Q: How does a minibinder grip a site on an HNH endonuclease where greasy helical side chains lie beside a mixture of positive and negative charges?

Target: MINEPTTQKIKRPTSKKTLNELREIATSQTSEKLELKEKLQVIQYRSEAIKIYTKKRSKGYCEGCNEPAPFNTKSGPYLEVHHLTRLADGGADTPENVIALCPTCHRRVHYSTDKNTYNLTLINKAKDIEIKLQHTLDN

Starting binder: QKSEEEKRREFMEMMREALPLFMELMGENERNPRMAEDAAEIAGEYYQEMEERGYSPEQMRNILPYLLLEVVEEWRRRNQ

This is the structural model for those sequences.
């Protein structure tokens, strides 16, 4: 159950969608003819899709440190989604470019003195996670 | 004919106008009355970073929706 804000219309895919459905939403094409407002709506929707995907993939564990999420919320275990290469830098909303992190790991990758080295390790972890997931999904 | 400073000012004005809409789309629009000022400060920091990395104002305009996403996510991290 997702506890929606009292203000209207945060558009997001339902959490009932499968991992494959969520990745298709997140990687969908955006028409270049769209006005800025419409582009923002598409980008926001894709952003929600990849966040839901990543949290579902993680099964409640931080994918950086492998510890359980520090607490639960009404929408499930609390984890934060990190883009390994920022979308502004040419990264993509793809499964291989996202990782679910606890708040400590997430702040480490953004603010620590070893953040760049740590991000490289996370890139490798995300690749391995996706390889293992493909074996499961190919059943 | 627009100078680089004039282009920078126009980009920042566009960011400032678009950011409240983007934050509303992401569900943040009613939570913090100083939200626009906080977010504009973060946007300025990202603009400076991208400019130092060699992005032109026109290149930054092309990636504006993604910059807005980065600003909102950073605002959330700072306010959690």
């Amino acid at each position: 159950m997702i506890n929606e804000p009292t203000t209207q219309k945060i558009k997001r895919p339902t959490s009932k969608k499968t991992l494959n459905e969520l990745r298709e939403i997140a990687t969908s094409q955006t028409s270049e003819k769209l006005e800025l407002k419409e582009k923002l709506q598409v980008i926001q929707y894709r952003s929600e899709a990849i966040k839901i995907y990543t949290k579902k993939r993680s099964k409640g564990y931080c994918e950086g440190c492998n510890e359980p999420a520090p607490f639960n919320t009404k929408s499930g275990p609390y984890l934060e989604v990190h883009h390994l290469t920022r979308l502004a830098d040419g990264g993509a909303d793809t499964p291989e470019n996202v990782i679910a992190l606890c708040p400590t790991c997430h702040r480490r990758v953004h603010y620590s003195t070893d953040k760049n080295t740590y991000n490289l390790t996370l890139i490798n972890k995300a690749k391995d996670i996706e390889i293992k997931l493909q074996h499961t999904l190919d059943n | 004919q627009k100078s680089e400073e004039e282009k920078r000012r126009e980009f920042m004005e566009m960011m400032r106008e678009a950011l409240p809409l983007f934050m509303e789309l992401m569900g943040e629009n009613e939570r913090n009355p100083r939200m626009a000022e906080d977010a504009a400060e973060i946007a300025g920091e990202y603009y400076q970073e991208m400019e130092e990395r060699g992005y032109s104002p026109e290149q930054m305009r092309n990636i504006l929706p993604y910059l807005l996403l980065e600003v909102v996510e950073e605002w959330r991290r700072r306010n959690q």

A: It needs to cover the nonpolar surface without burying charges that lack partners. All structures and binding outcomes here are model predictions, not measurements.

Q: With the starting binder as the template, what does L25E+Y55F do?

A: Leu25 rests against target Leu40 and Gln41, while Tyr55 grazes target Ala88 and Asp89. Computed binding goes down sharply, and no reliable pose emerges. A charge beside Leu40 is a plausible cause, though neither substitution is isolated.

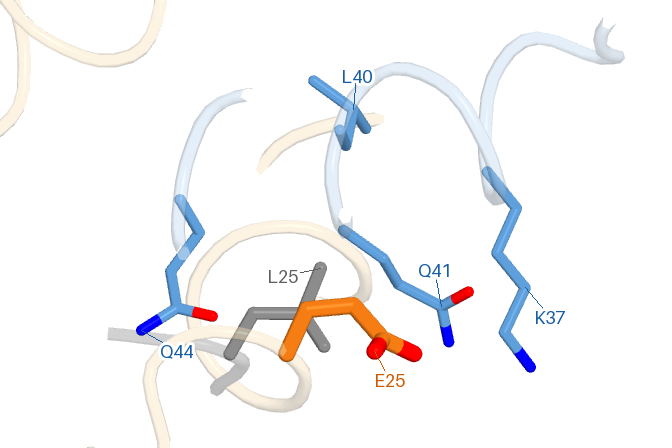
L25E is overlaid on the template near target Leu40 and Gln41, with the old side chain gray, the new orange and the target blue. These views use one predicted model apiece and draw its polar contacts as dashes; the discussion ignores those that don't recur across predictions.

Q: And F22L+Y66D?

A: Phe22 contacts target Leu40; Tyr66 covers target Ile43, Leu87 and Ala88. This is a predicted gain, and it becomes the template. Leu22 keeps the Leu40 contact, Asp66 forms a salt bridge with target Arg46, and binder Glu70 gains a hydrogen bond to Leu87's backbone. Charge pairing and reduced bulk may both help.

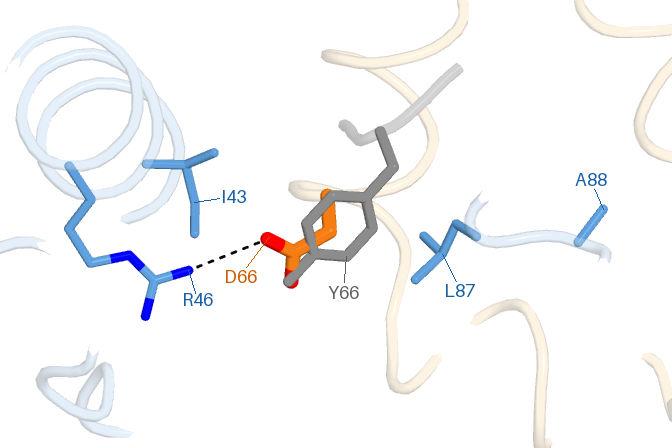
Y66D is shown with target Ile43, Arg46, Leu87 and Ala88.

Q: What about G27N+E49K+L64I?

A: Glu49 pairs with target Arg86; Gly27 and Leu64 skim target Ile10 and Leu36, respectively. The candidate is a far poorer predicted binder, with no dependable placement. Lys49 probably turns attraction to Arg86 into repulsion.

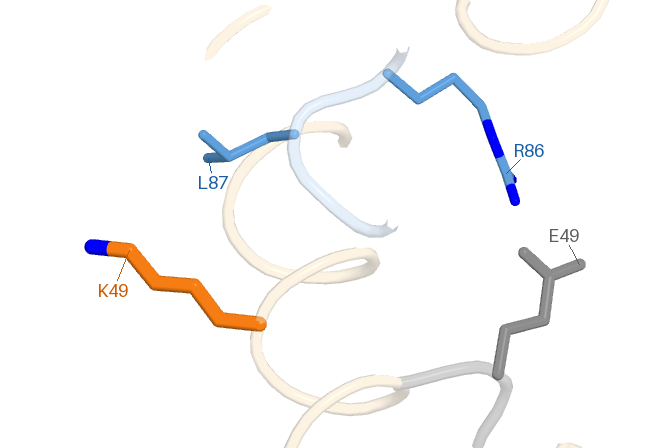
E49K is overlaid on the template near target Arg86 and Leu87.

Q: How does P65G+E70F fare?

A: Pro65 meets target Lys39 and Ile43; Glu70 lies against target Arg86 and Leu87. The predicted loss is large and the pose uncertain. Phenylalanine cannot reproduce Glu70's hydrogen bond, and glycine may loosen the binder's third helix.

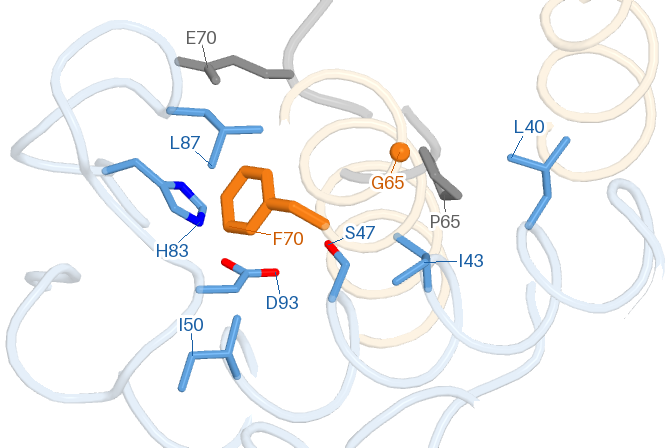
P65G+E70F is overlaid on the template near target Ile43, His83 and Leu87.

Q: What of M23F+L68A?

A: Met23 has no steady partner, and Leu68 only brushes target Leu40. Computed binding goes up greatly, making this the template. Neither new residue holds a target contact, but binder Glu17, Asp66 and Glu70 gain contacts with target Leu36, Ile43 and Ala88's backbone, respectively. The helices may settle differently, although neither substitution can take sole credit.

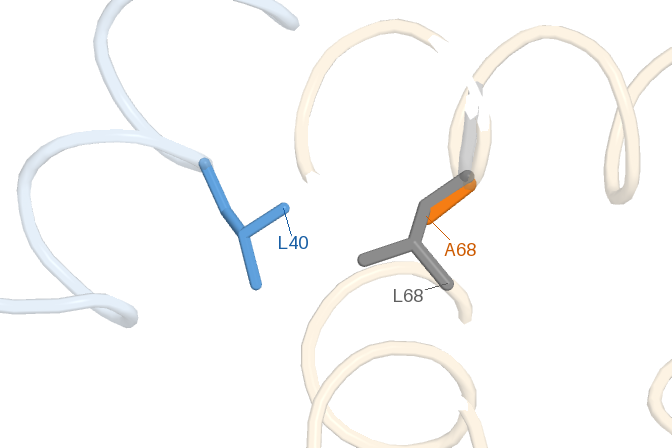
L68A is shown beside target Leu40.

Q: And E49D+D66I+E73S?

A: The three acids pair with target Arg86, Arg46 and Lys51, in that order. The candidate is much less likely to bind, by the model. Asp49 keeps its bridge, Ile66 touches target Leu87 instead, and Ser73 has no lasting contact. Lost charge pairing is the likely cost.

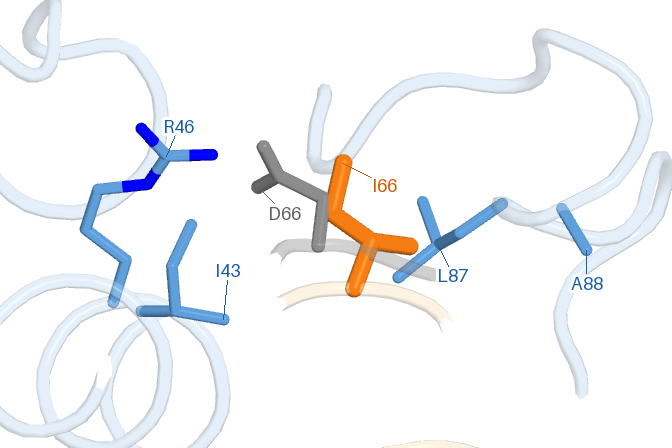
D66I appears among target Ile43, Arg46, Leu87 and Ala88.

Q: What does N32S+D38E do?

A: Neither Asn32 nor Asp38 steadily contacts the target. Computed binding is essentially unchanged, so the template stays. The replacements also lie outside the interface, which probably explains it.

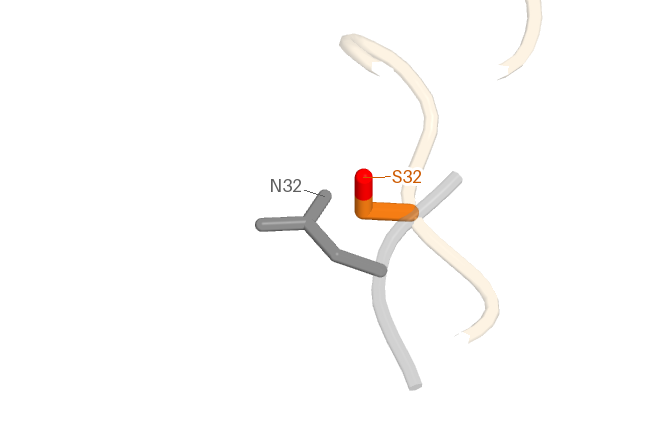
N32S is shown with no target residue nearby.

Q: How about R53E+R77Q?

A: Arg53 holds target Asp89 through a salt bridge and a backbone hydrogen bond; Arg77 hydrogen-bonds to target His110. A large predicted loss follows. Gln77 preserves its bond while Glu53 disengages, suggesting that the charge reversal is responsible.

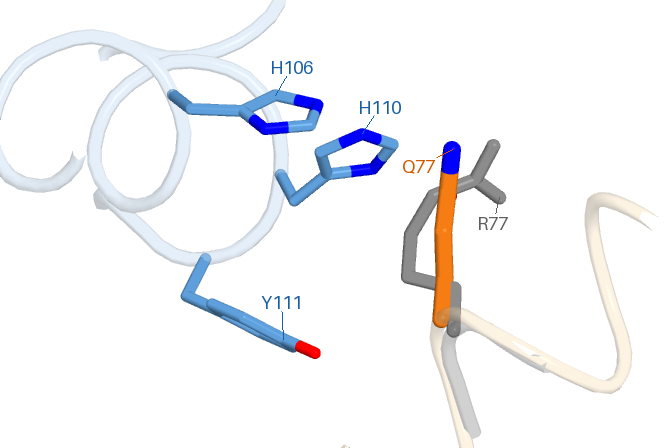
R77Q is shown with target His106, His110 and Tyr111.

Q: And L69Q+Q80D?

A: Leu69 sits on target Ile43, and Gln80 hydrogen-bonds to target Arg107. Computed binding falls steeply. Gln69 retains Ile43, reaches target Ser47 and hydrogen-bonds to target Gln44, while Asp80 loses contact. The new bond may not repay the cost of burying a polar amide.

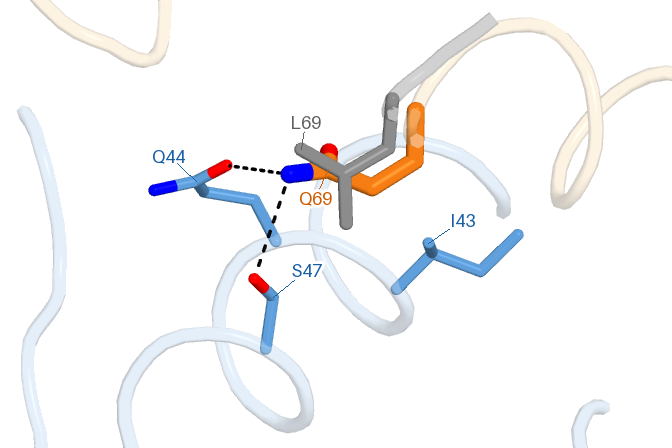
L69Q appears beside target Ile43, Gln44 and Ser47.

Q: What happens with G27Y+P65E?

A: Gly27 grazes target Ile10, and Pro65 nestles against target Lys39 and Ile43. This is a much poorer predicted binder, lacking a trustworthy pose. Glutamate may suit Ile43 badly, or tyrosine may strain the binder's loop.

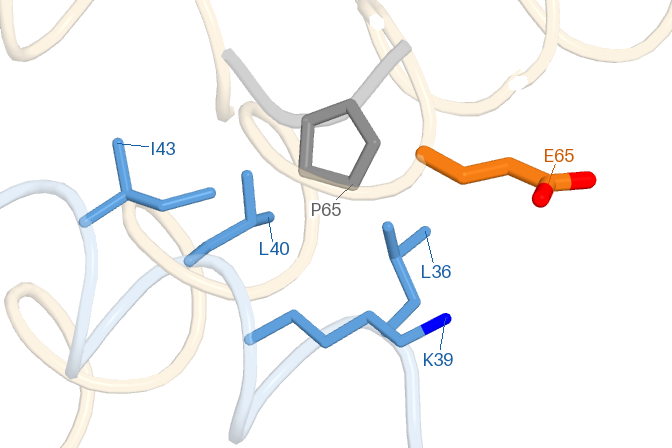
P65E is overlaid on the template near target Lys39 and Ile43.

Q: What about R53I+L67M?

A: Arg53 pairs with target Asp89; Leu67 contacts target Leu87. The predicted loss is large, with no reliable placement. Both replacements of Arg53 remove its positive charge, so that pairing probably matters, though Met67 may contribute.

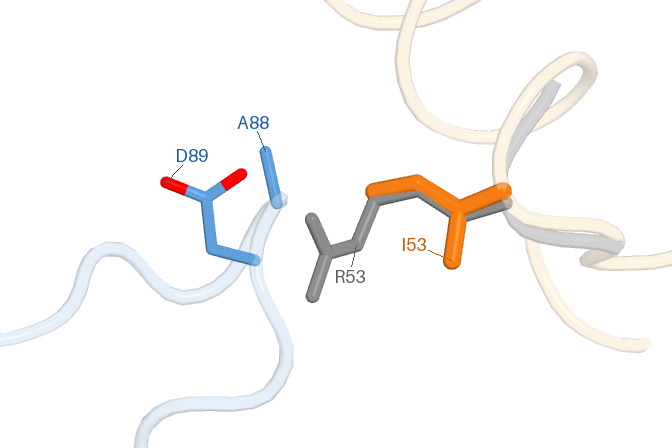
R53I is overlaid on the template near target Ala88 and Asp89.

Q: And Y46M+D66Y?

A: Binder Tyr46 touches target Ala88, while Asp66 meets target Ile43 and Arg46. Computed binding goes down a long way. Met46 loses contact, Tyr66 lies on target Ile43 and Leu87, and binder Glu70 stops packing against Leu87. Tyrosine forfeits the Arg46 bridge and may crowd its neighbours.

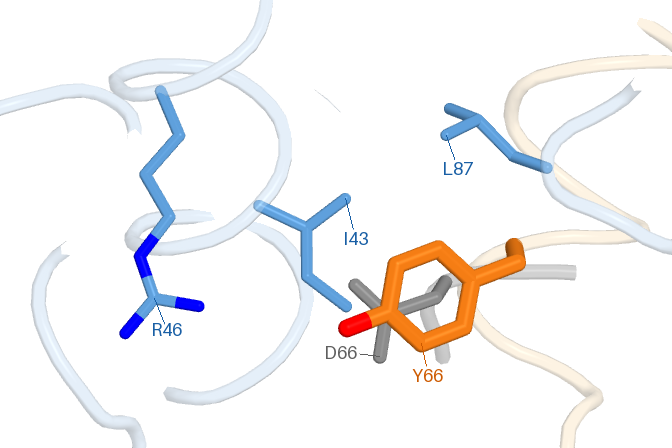
D66Y is shown with target Ile43, Arg46 and Leu87.

Q: How does E17Y+E49F+L69F fare?

A: The original residues contact target Leu36, Arg86 and Ile43, respectively. By the model, binding becomes far less likely. Tyr17 hardly reaches Leu36, Phe49 moves onto target Ala88 and Asp89, and Phe69 spans target Ile43, Gln44 and Ser47. Aromatic contact apparently fails to make up for losses such as the Arg86 bridge.

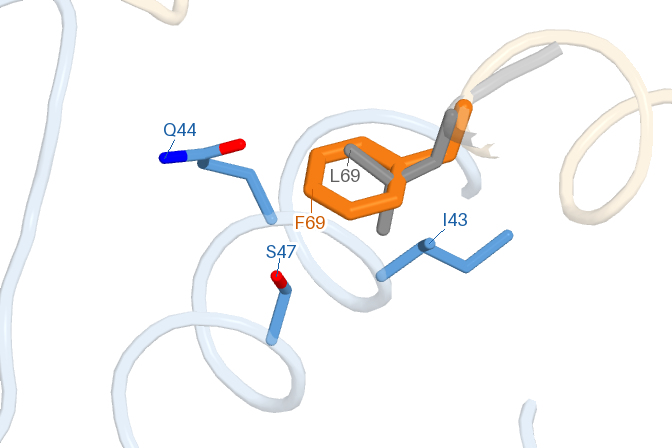
L69F appears against target Ile43, Gln44 and Ser47.

Q: What of Y46L+L67N?

A: Binder Tyr46 and Leu67 cover target Ala88 and Leu87. Computed binding drops heavily, leaving the pose unresolved. Polar asparagine is probably a poor partner for Leu87, and losing the tyrosine ring may add to the cost.

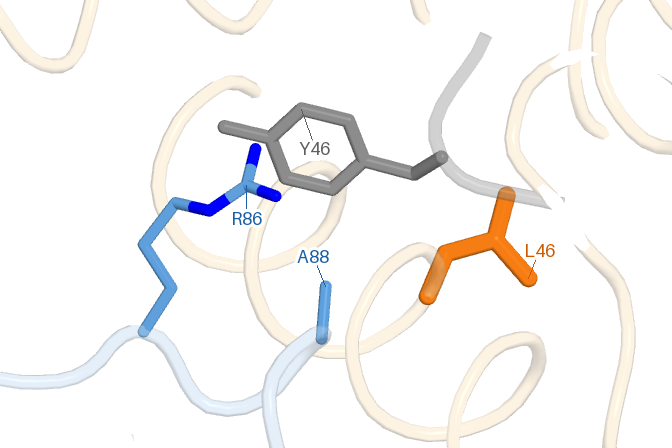
Y46L is overlaid on the template near target Arg86 and Ala88.

Q: And L22F+M50G+E70F?

A: Leu22 touches target Leu40, Met50 touches target Ala88, and Glu70 hydrogen-bonds to the target backbone at Leu87 and Ala88. The result is a large predicted loss without a credible pose. Removing those bonds and Met50's packing could each explain it.

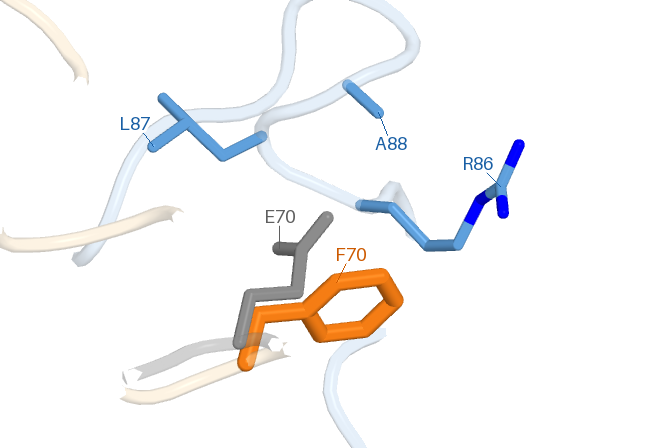
E70F is overlaid on the template near target Arg86, Leu87 and Ala88.

Q: What does G27R+E49F+E73K do?

A: Gly27 skims target Ile10; Glu49 and Glu73 pair with target Arg86 and Lys51. The candidate is a far poorer predicted binder and cannot be placed reliably. Losing the acid at position 49 is a recurring suspect, but the substitutions cannot be separated.

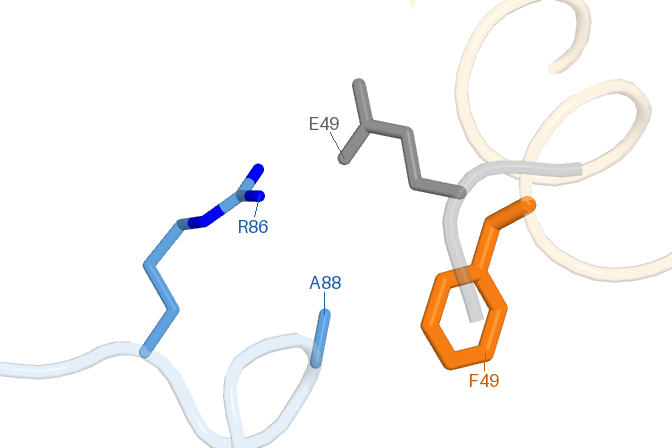
E49F is overlaid on the template near target Arg86 and Ala88.

Q: How about L69A+E70R?

A: Leu69 covers target Ile43, and Glu70 holds the target backbone at Leu87 and Ala88. Computed binding goes down sharply, with no convincing pose. Alanine offers less nonpolar surface, and arginine probably cannot replace a hydrogen-bond acceptor, especially beside target Arg86.

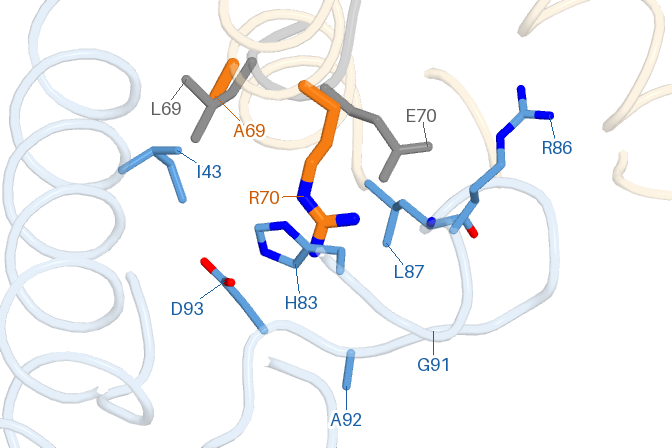
L69A+E70R is shown with target Ile43, Arg86 and Leu87.

Q: And F23M+Y55K+E73R?

A: Phe23 has no steady contact, Tyr55 brushes target Leu87 through Gly90, and Glu73 pairs with target Lys51. This brings a predicted gain and becomes the template. Met23 stays off the target and Lys55 grazes target Ala88. Arg73 hydrogen-bonds to target Ser47 and His83 and bridges to target Asp93. That network is the likeliest reason, though no candidate isolates it.

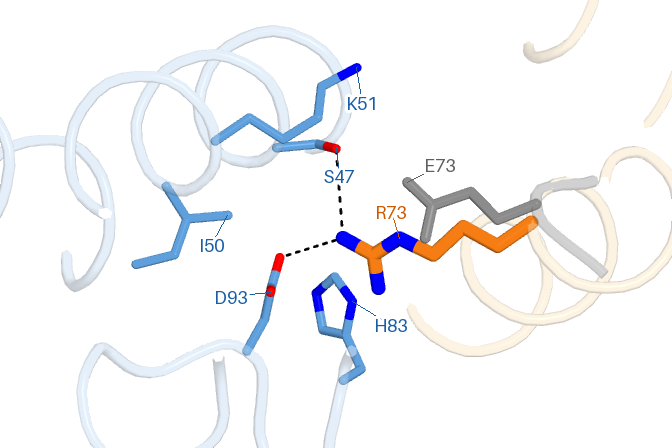
E73R appears among target Ser47, Lys51, His83 and Asp93.

Q: Which design is best overall?

A: This template, a far better predicted binder than the start. It carries F22L+Y55K+Y66D+L68A+E73R, with position 23 back to methionine.

Final binder: QKSEEEKRREFMEMMREALPLLMELMGENERNPRMAEDAAEIAGEYYQEMEERGKSPEQMRNILPDLALEVVREWRRRNQ

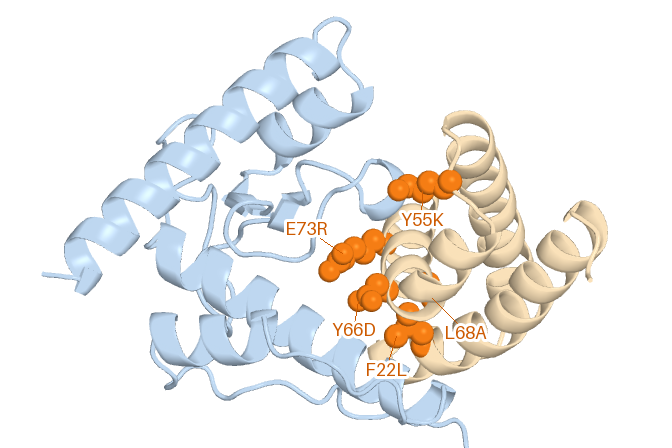
The final complex shows the target in pale blue, the binder in pale orange and the changed side chains as orange spheres.

Q: So what does this target want from a binder?

A: The predictions favor aliphatic side chains over its nonpolar patches: binder Leu21, Leu22 and Leu25 on target Leu40, Leu69 on target Ile43, Ile63 and Leu67 on target Leu87, and Met50 on target Ala88. Proline at binder position 65 and a small residue at 68 accompany this fit.

Around those patches, they favor acids at binder positions 49 and 66 for target Arg86 and Arg46, glutamate at 70 for the backbone of target Leu87 and Ala88, and arginines at 53 and 73 for target Asp89 and Asp93. They disfavor removing those charges, making Leu25, Leu67 or Leu69 polar, and placing aromatic rings at 49, 66 or 70. Because the substitutions come in groups, each single-position preference remains an inference.